# Substitutions in a nanobody against a bacterial VOC domain-containing protein

The target is a bacterial VOC domain-containing protein: MAAQIFVNLPVKNLNQSVAFFIKLGYVFNPQFTDETAACMIVSDDIFVMLLTEDKFKTFTPKAICDATKSTEVLVCLSSESRETVDEMVRKAVAAGGTTYNEPQDHGSMYGHGFQDLDGHIWELVYMEPGATCQG

The binder starts as this nanobody, numbered sequentially rather than by an antibody scheme: QVQLQESGGGLVQPGGSLRLSCAASGFTFSDHGMYWVRQAPEKGLEWVSTILWVLNPTYYKDSVKGRFTVSRDNAKNTLYLQMNSLKPEDAAQYYCARKDGGGFELKYRGQGTQVTVSS

However plausible they seem, all structures and binding effects here are computed, not measured.

## 1. What does G103→Y do in the binder's CDR3?

Predicted binding is reduced relative to the starting design, which remains the baseline. Neither glycine nor tyrosine makes a lasting target contact here. Nearby, binder K99 loses its hydrogen bond to the backbone of target P30, and binder F104 comes away from target T33 and D34. Replacing a flexible glycine may reshape the loop, though these losses need not be the cause of the outcome.

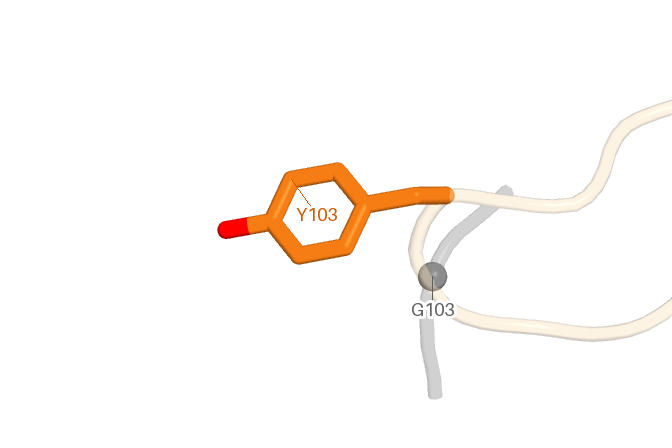
G103→Y, with the old side chain in gray and the new in orange; target residues, blue in close-ups, are too distant to appear here. In every panel, a dashed line is a polar contact in that particular model; the text goes by what most predictions agree on, which may be fewer bonds.

## 2. How does K99→R fare in the same loop?

The modelled interface deteriorates sharply. Binder K99 donates hydrogen bonds to the backbone of target P30 and Q31, whereas the mutant cannot be placed reliably on the target. Arginine keeps the positive charge, so the size and geometry of the side chain probably matter here.

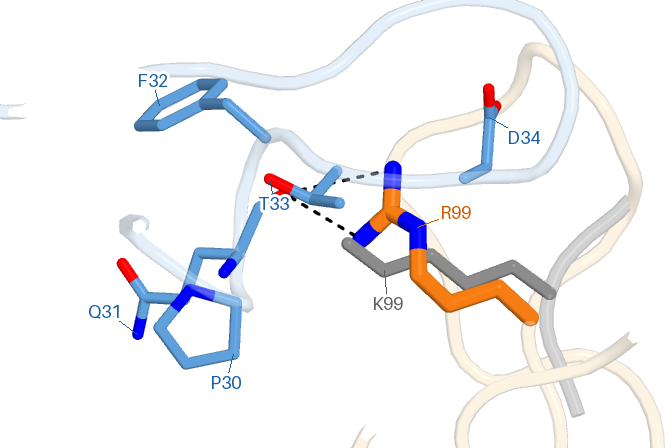
K99→R beside target residues P30 through D34.

## 3. What follows from W53→L in CDR2?

This substitution is predicted to destabilize the complex greatly. Binder W53 hydrogen-bonds to target N15 and lies against target T33, D34 and E35, linking a helix to a loop. No dependable binding arrangement emerges with leucine, plausibly because it has neither the broad ring nor its hydrogen-bond donor.

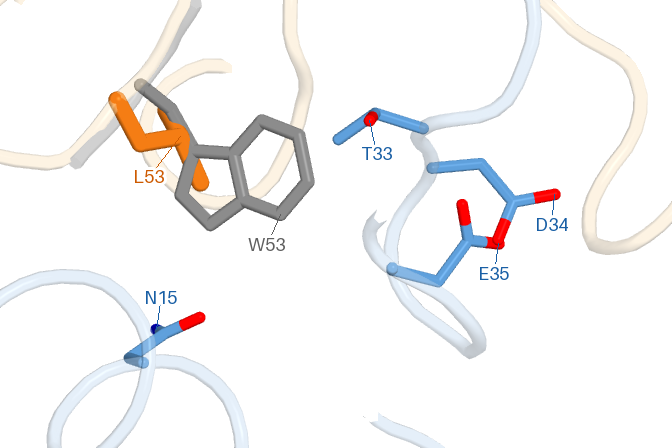
W53→L, overlaid on the baseline's pose, with target N15, T33, D34 and E35.

## 4. What is the effect of D100→T in CDR3?

Predicted binding is essentially unchanged, and the baseline is kept. Aspartate and threonine both only graze target D34, so removing a negative charge near it seems to gain little. The binder loses the same K99 and F104 contacts as in the first mutant, which suggests that those contacts are dispensable.

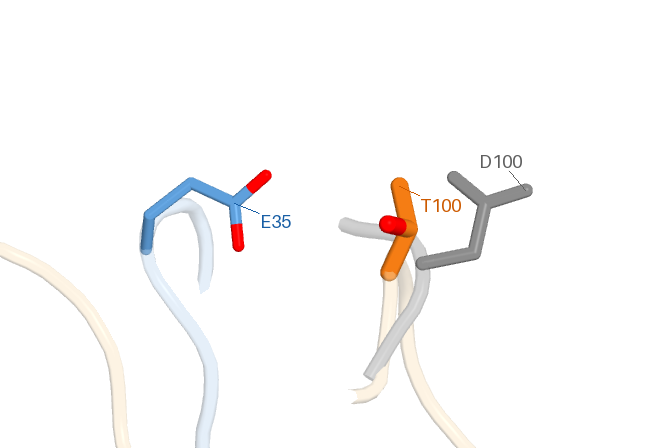
D100→T near target E35.

## 5. How does the complex respond to F104→E in CDR3?

The substitution is predicted to be roughly neutral and is not carried forward. Binder F104 rests against target F32, T33, D34 and A37, while glutamate reaches only F32. Binder Y59 also stops packing against target F28. The contacts do not explain why losing this much packing costs so little.

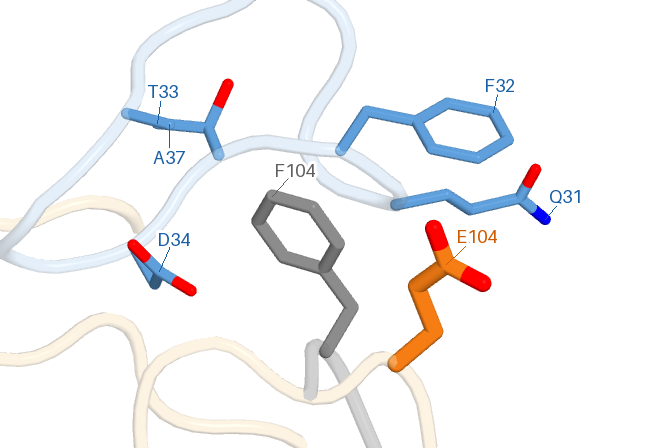
F104→E with target Q31, F32, T33, D34 and A37.

## 6. What happens with Y35→F in CDR1?

Predicted binding is improved, and this mutant becomes the baseline. The hydroxyl of binder Y35 hydrogen-bonds to the backbone of target P30, while phenylalanine merely brushes that proline. Binder K99 also gives up its bond to target P30, and binder F104 its contacts with target T33 and D34.

Lost contacts cannot by themselves account for a gain. One possibility is that the hydroxyl's bond does not repay the cost of shedding water, so that a nonpolar ring better suits the surface beside proline.

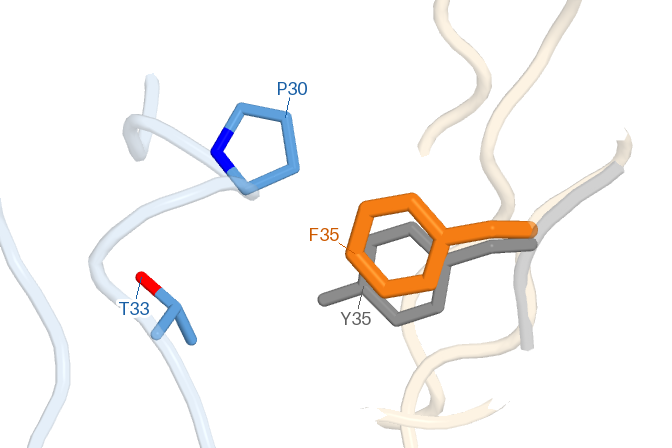
Y35→F next to target P30 and T33.

## 7. Where does K99→P in CDR3 lead?

It is predicted to be strongly deleterious. In the new baseline, binder K99 still hydrogen-bonds to the backbone of target Q31, but the mutant finds no convincing position on the target. Proline cannot donate that bond, and its ring may also distort the base of CDR3.

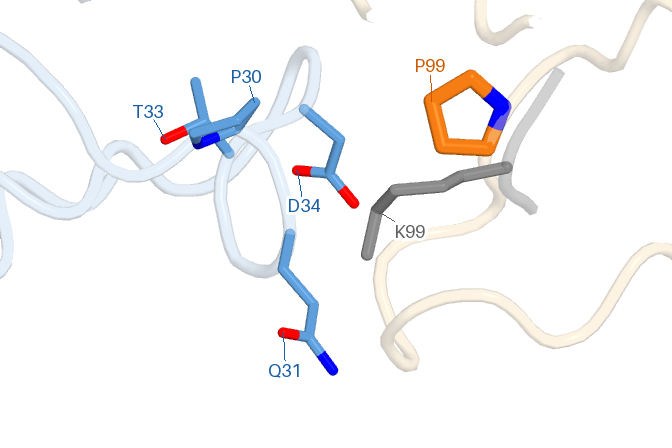
K99→P with target P30, Q31, T33 and D34.

## 8. What comes of V54→M in CDR2?

Predicted binding is greatly reduced. Binder V54 nestles against N15, V18 and A19 on a target helix, and with methionine the placement of the nanobody becomes uncertain. Both side chains are hydrophobic, so the longer, more flexible one may simply fit this patch poorly.

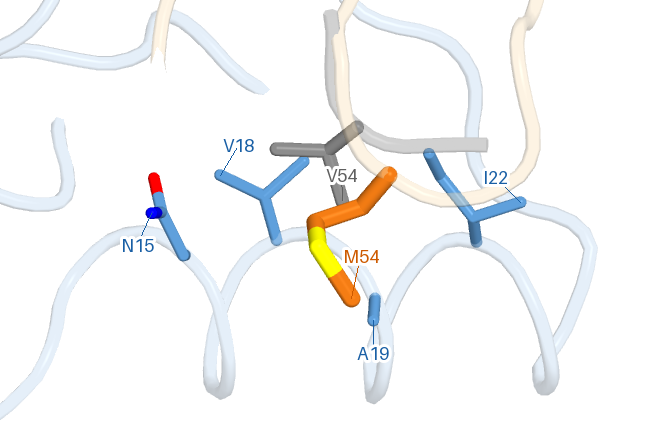
V54→M facing target N15, V18, A19 and I22.

## 9. What about V54→T at the same position?

The modelled interface deteriorates severely. Valine's packing against target N15, V18 and A19 gives way to a complex too uncertain to describe. Threonine has nearly the same shape, with a hydroxyl in place of one methyl group, which suggests that the helix patch needs nonpolar character as well as a suitable size.

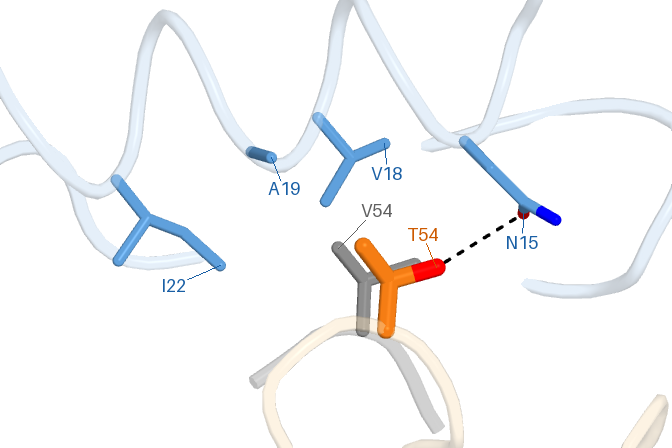
V54→T beside target N15, V18, A19 and I22.

## 10. How does K99→S in CDR3 compare with the baseline?

Serine is predicted to destabilize the complex substantially. Lysine reaches the backbone of target Q31, whereas this mutant has no well-defined binding mode. Serine can form hydrogen bonds, but it is probably too short to span the gap to the target loop.

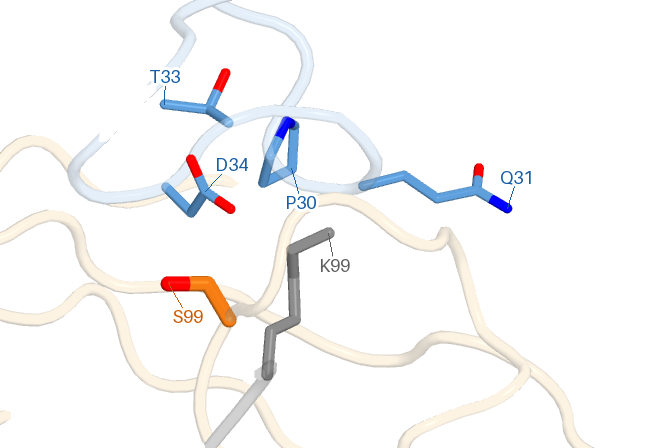
K99→S near target P30, Q31, T33 and D34.

## 11. What does L55→N in CDR2 bring?

It brings a large reduction in predicted binding. Binder L55 covers A19 and I22 on the target helix, and the asparagine mutant yields no trustworthy complex. An amide would have to shed water against two side chains that offer no hydrogen bonds in return, a likely source of the penalty.

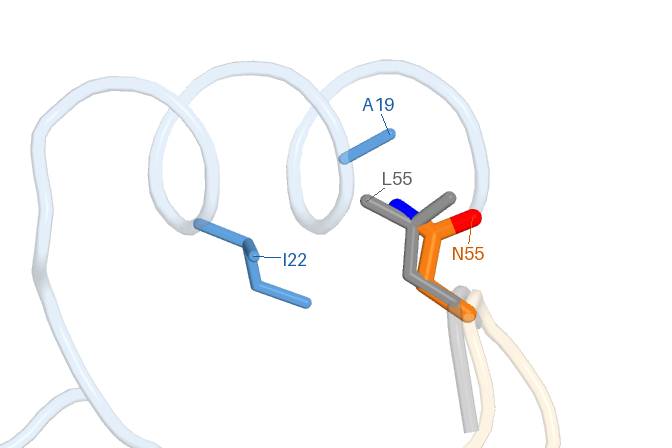
L55→N opposite target A19 and I22.

## 12. How does V54→N in CDR2 turn out?

The substitution is predicted to be highly deleterious. Where valine sits against target N15, V18 and A19, no contacts can be reliably assigned to asparagine. It differs in both shape and polarity, so the result agrees with the inference from methionine and threonine that this spot suits a compact hydrophobic residue.

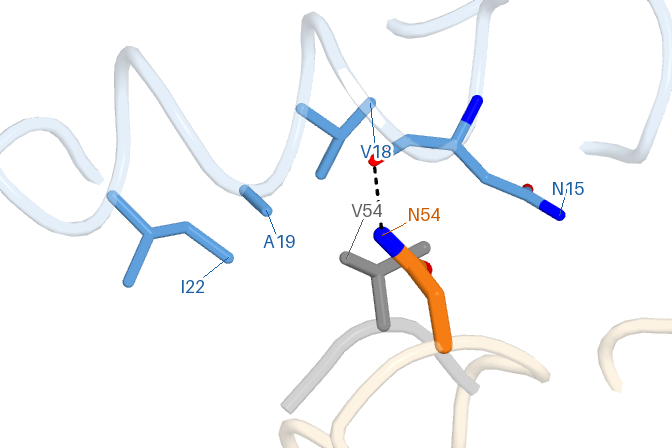
V54→N with target N15, V18, A19 and I22.

## 13. What is predicted for D100→L in CDR3?

The modelled interface deteriorates, so the baseline still carries only Y35→F. Binder D100 lightly touches target D34, while leucine has no persistent partner. Elsewhere, binder L55 gains a contact with target K23. These small shifts do not explain the result, although a hydrophobic side chain with little to cover may unsettle CDR3.

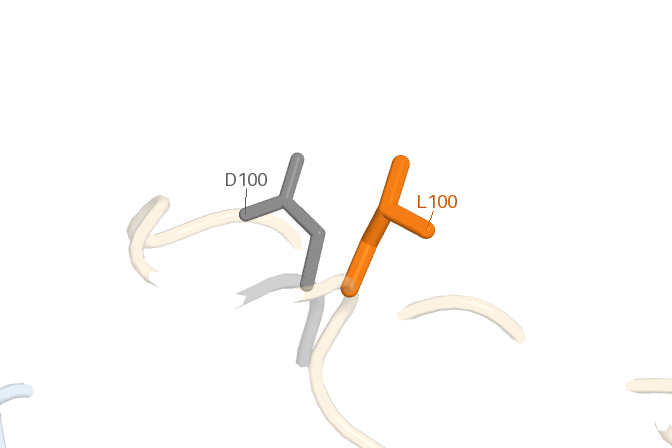
D100→L, with no target residue near enough to be drawn.

## 14. What results from K99→H in CDR3?

Histidine is predicted to stabilize the complex, and it joins F35 in the baseline. Lysine's hydrogen bond to the backbone of target Q31 is replaced by packing against Q31 and a hydrogen bond to the backbone of target T33. Binder F104 also regains its contacts with target T33 and D34. The compact imidazole ring appears to supply both a flat surface and a well-placed polar group, while leaving room for binder F104.

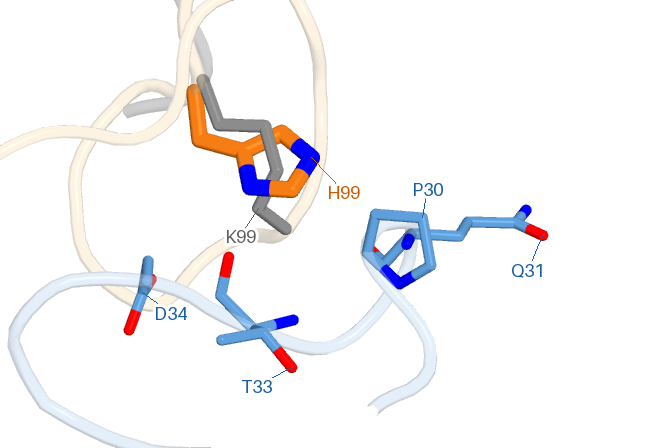
K99→H among target P30, Q31, T33 and D34.

## 15. What does H99→R do at that position?

Predicted binding is sharply reduced, and histidine stays. Arginine still packs against target Q31, but trades the backbone hydrogen bond at target T33 for one at Q31 and adds a salt bridge to target D34. Meanwhile, binder F104 loses target T33 and D34. Because those two contacts are expendable in other mutants, they are unlikely to be the whole explanation. Arginine fares poorly in both backgrounds tried, suggesting a misfit that a salt bridge cannot offset.

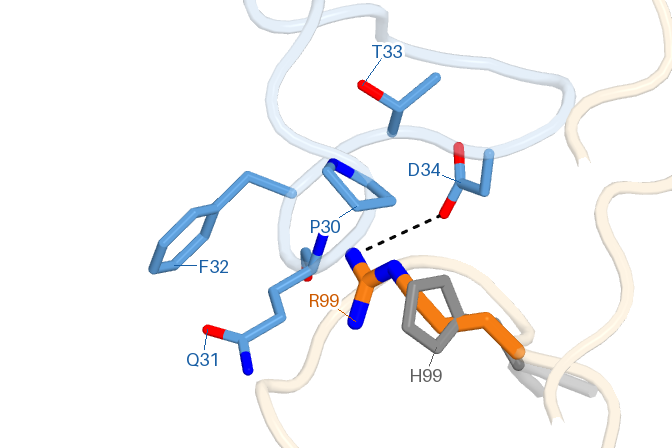
H99→R beside target residues P30 through D34.

## Which design comes out best?

The best design carries Y35→F + K99→H. Its predicted binding is greatly improved over the start, though the interface is modelled with only moderate confidence.

Its sequence is: QVQLQESGGGLVQPGGSLRLSCAASGFTFSDHGMFWVRQAPEKGLEWVSTILWVLNPTYYKDSVKGRFTVSRDNAKNTLYLQMNSLKPEDAAQYYCARHDGGGFELKYRGQGTQVTVSS

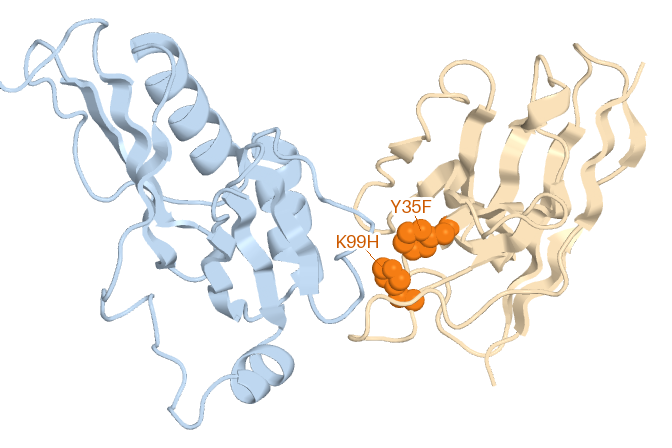
The whole final complex, with the target in pale blue, the binder in pale orange and the side chains from Y35→F + K99→H as orange spheres.

## What does this target want from a binder?

The predictions favor a binder that covers both the target helix from N15 to I22 and the target loop from V27 to E35. On the helix, they favor a compact nonpolar side chain at binder position 54 and a hydrophobic one at 55, here valine and leucine. Binder W53 spans helix and loop with a large ring that can also donate a hydrogen bond.

Along the target loop, histidine is the best residue tried at binder position 99, where it meets target Q31 and the T33 backbone. Phenylalanine is preferred to tyrosine at binder position 35, and in the final model it surrounds target P30 together with binder T50, L52 and Y59. Those three are untested, as is binder G102, whose backbone hydrogen-bonds to target D34 and K55. Binder F104 touches several target residues, yet glutamate is tolerated there in the starting background.

In the binder, the predictions disfavor leucine at 53; methionine, threonine or asparagine at 54; asparagine at 55; and arginine, proline or serine at 99. Leucine at 100 and tyrosine at 103 carry smaller predicted penalties. Overall, they favor side chains of fitting shape and polarity over simply adding hydrogen bonds or salt bridges.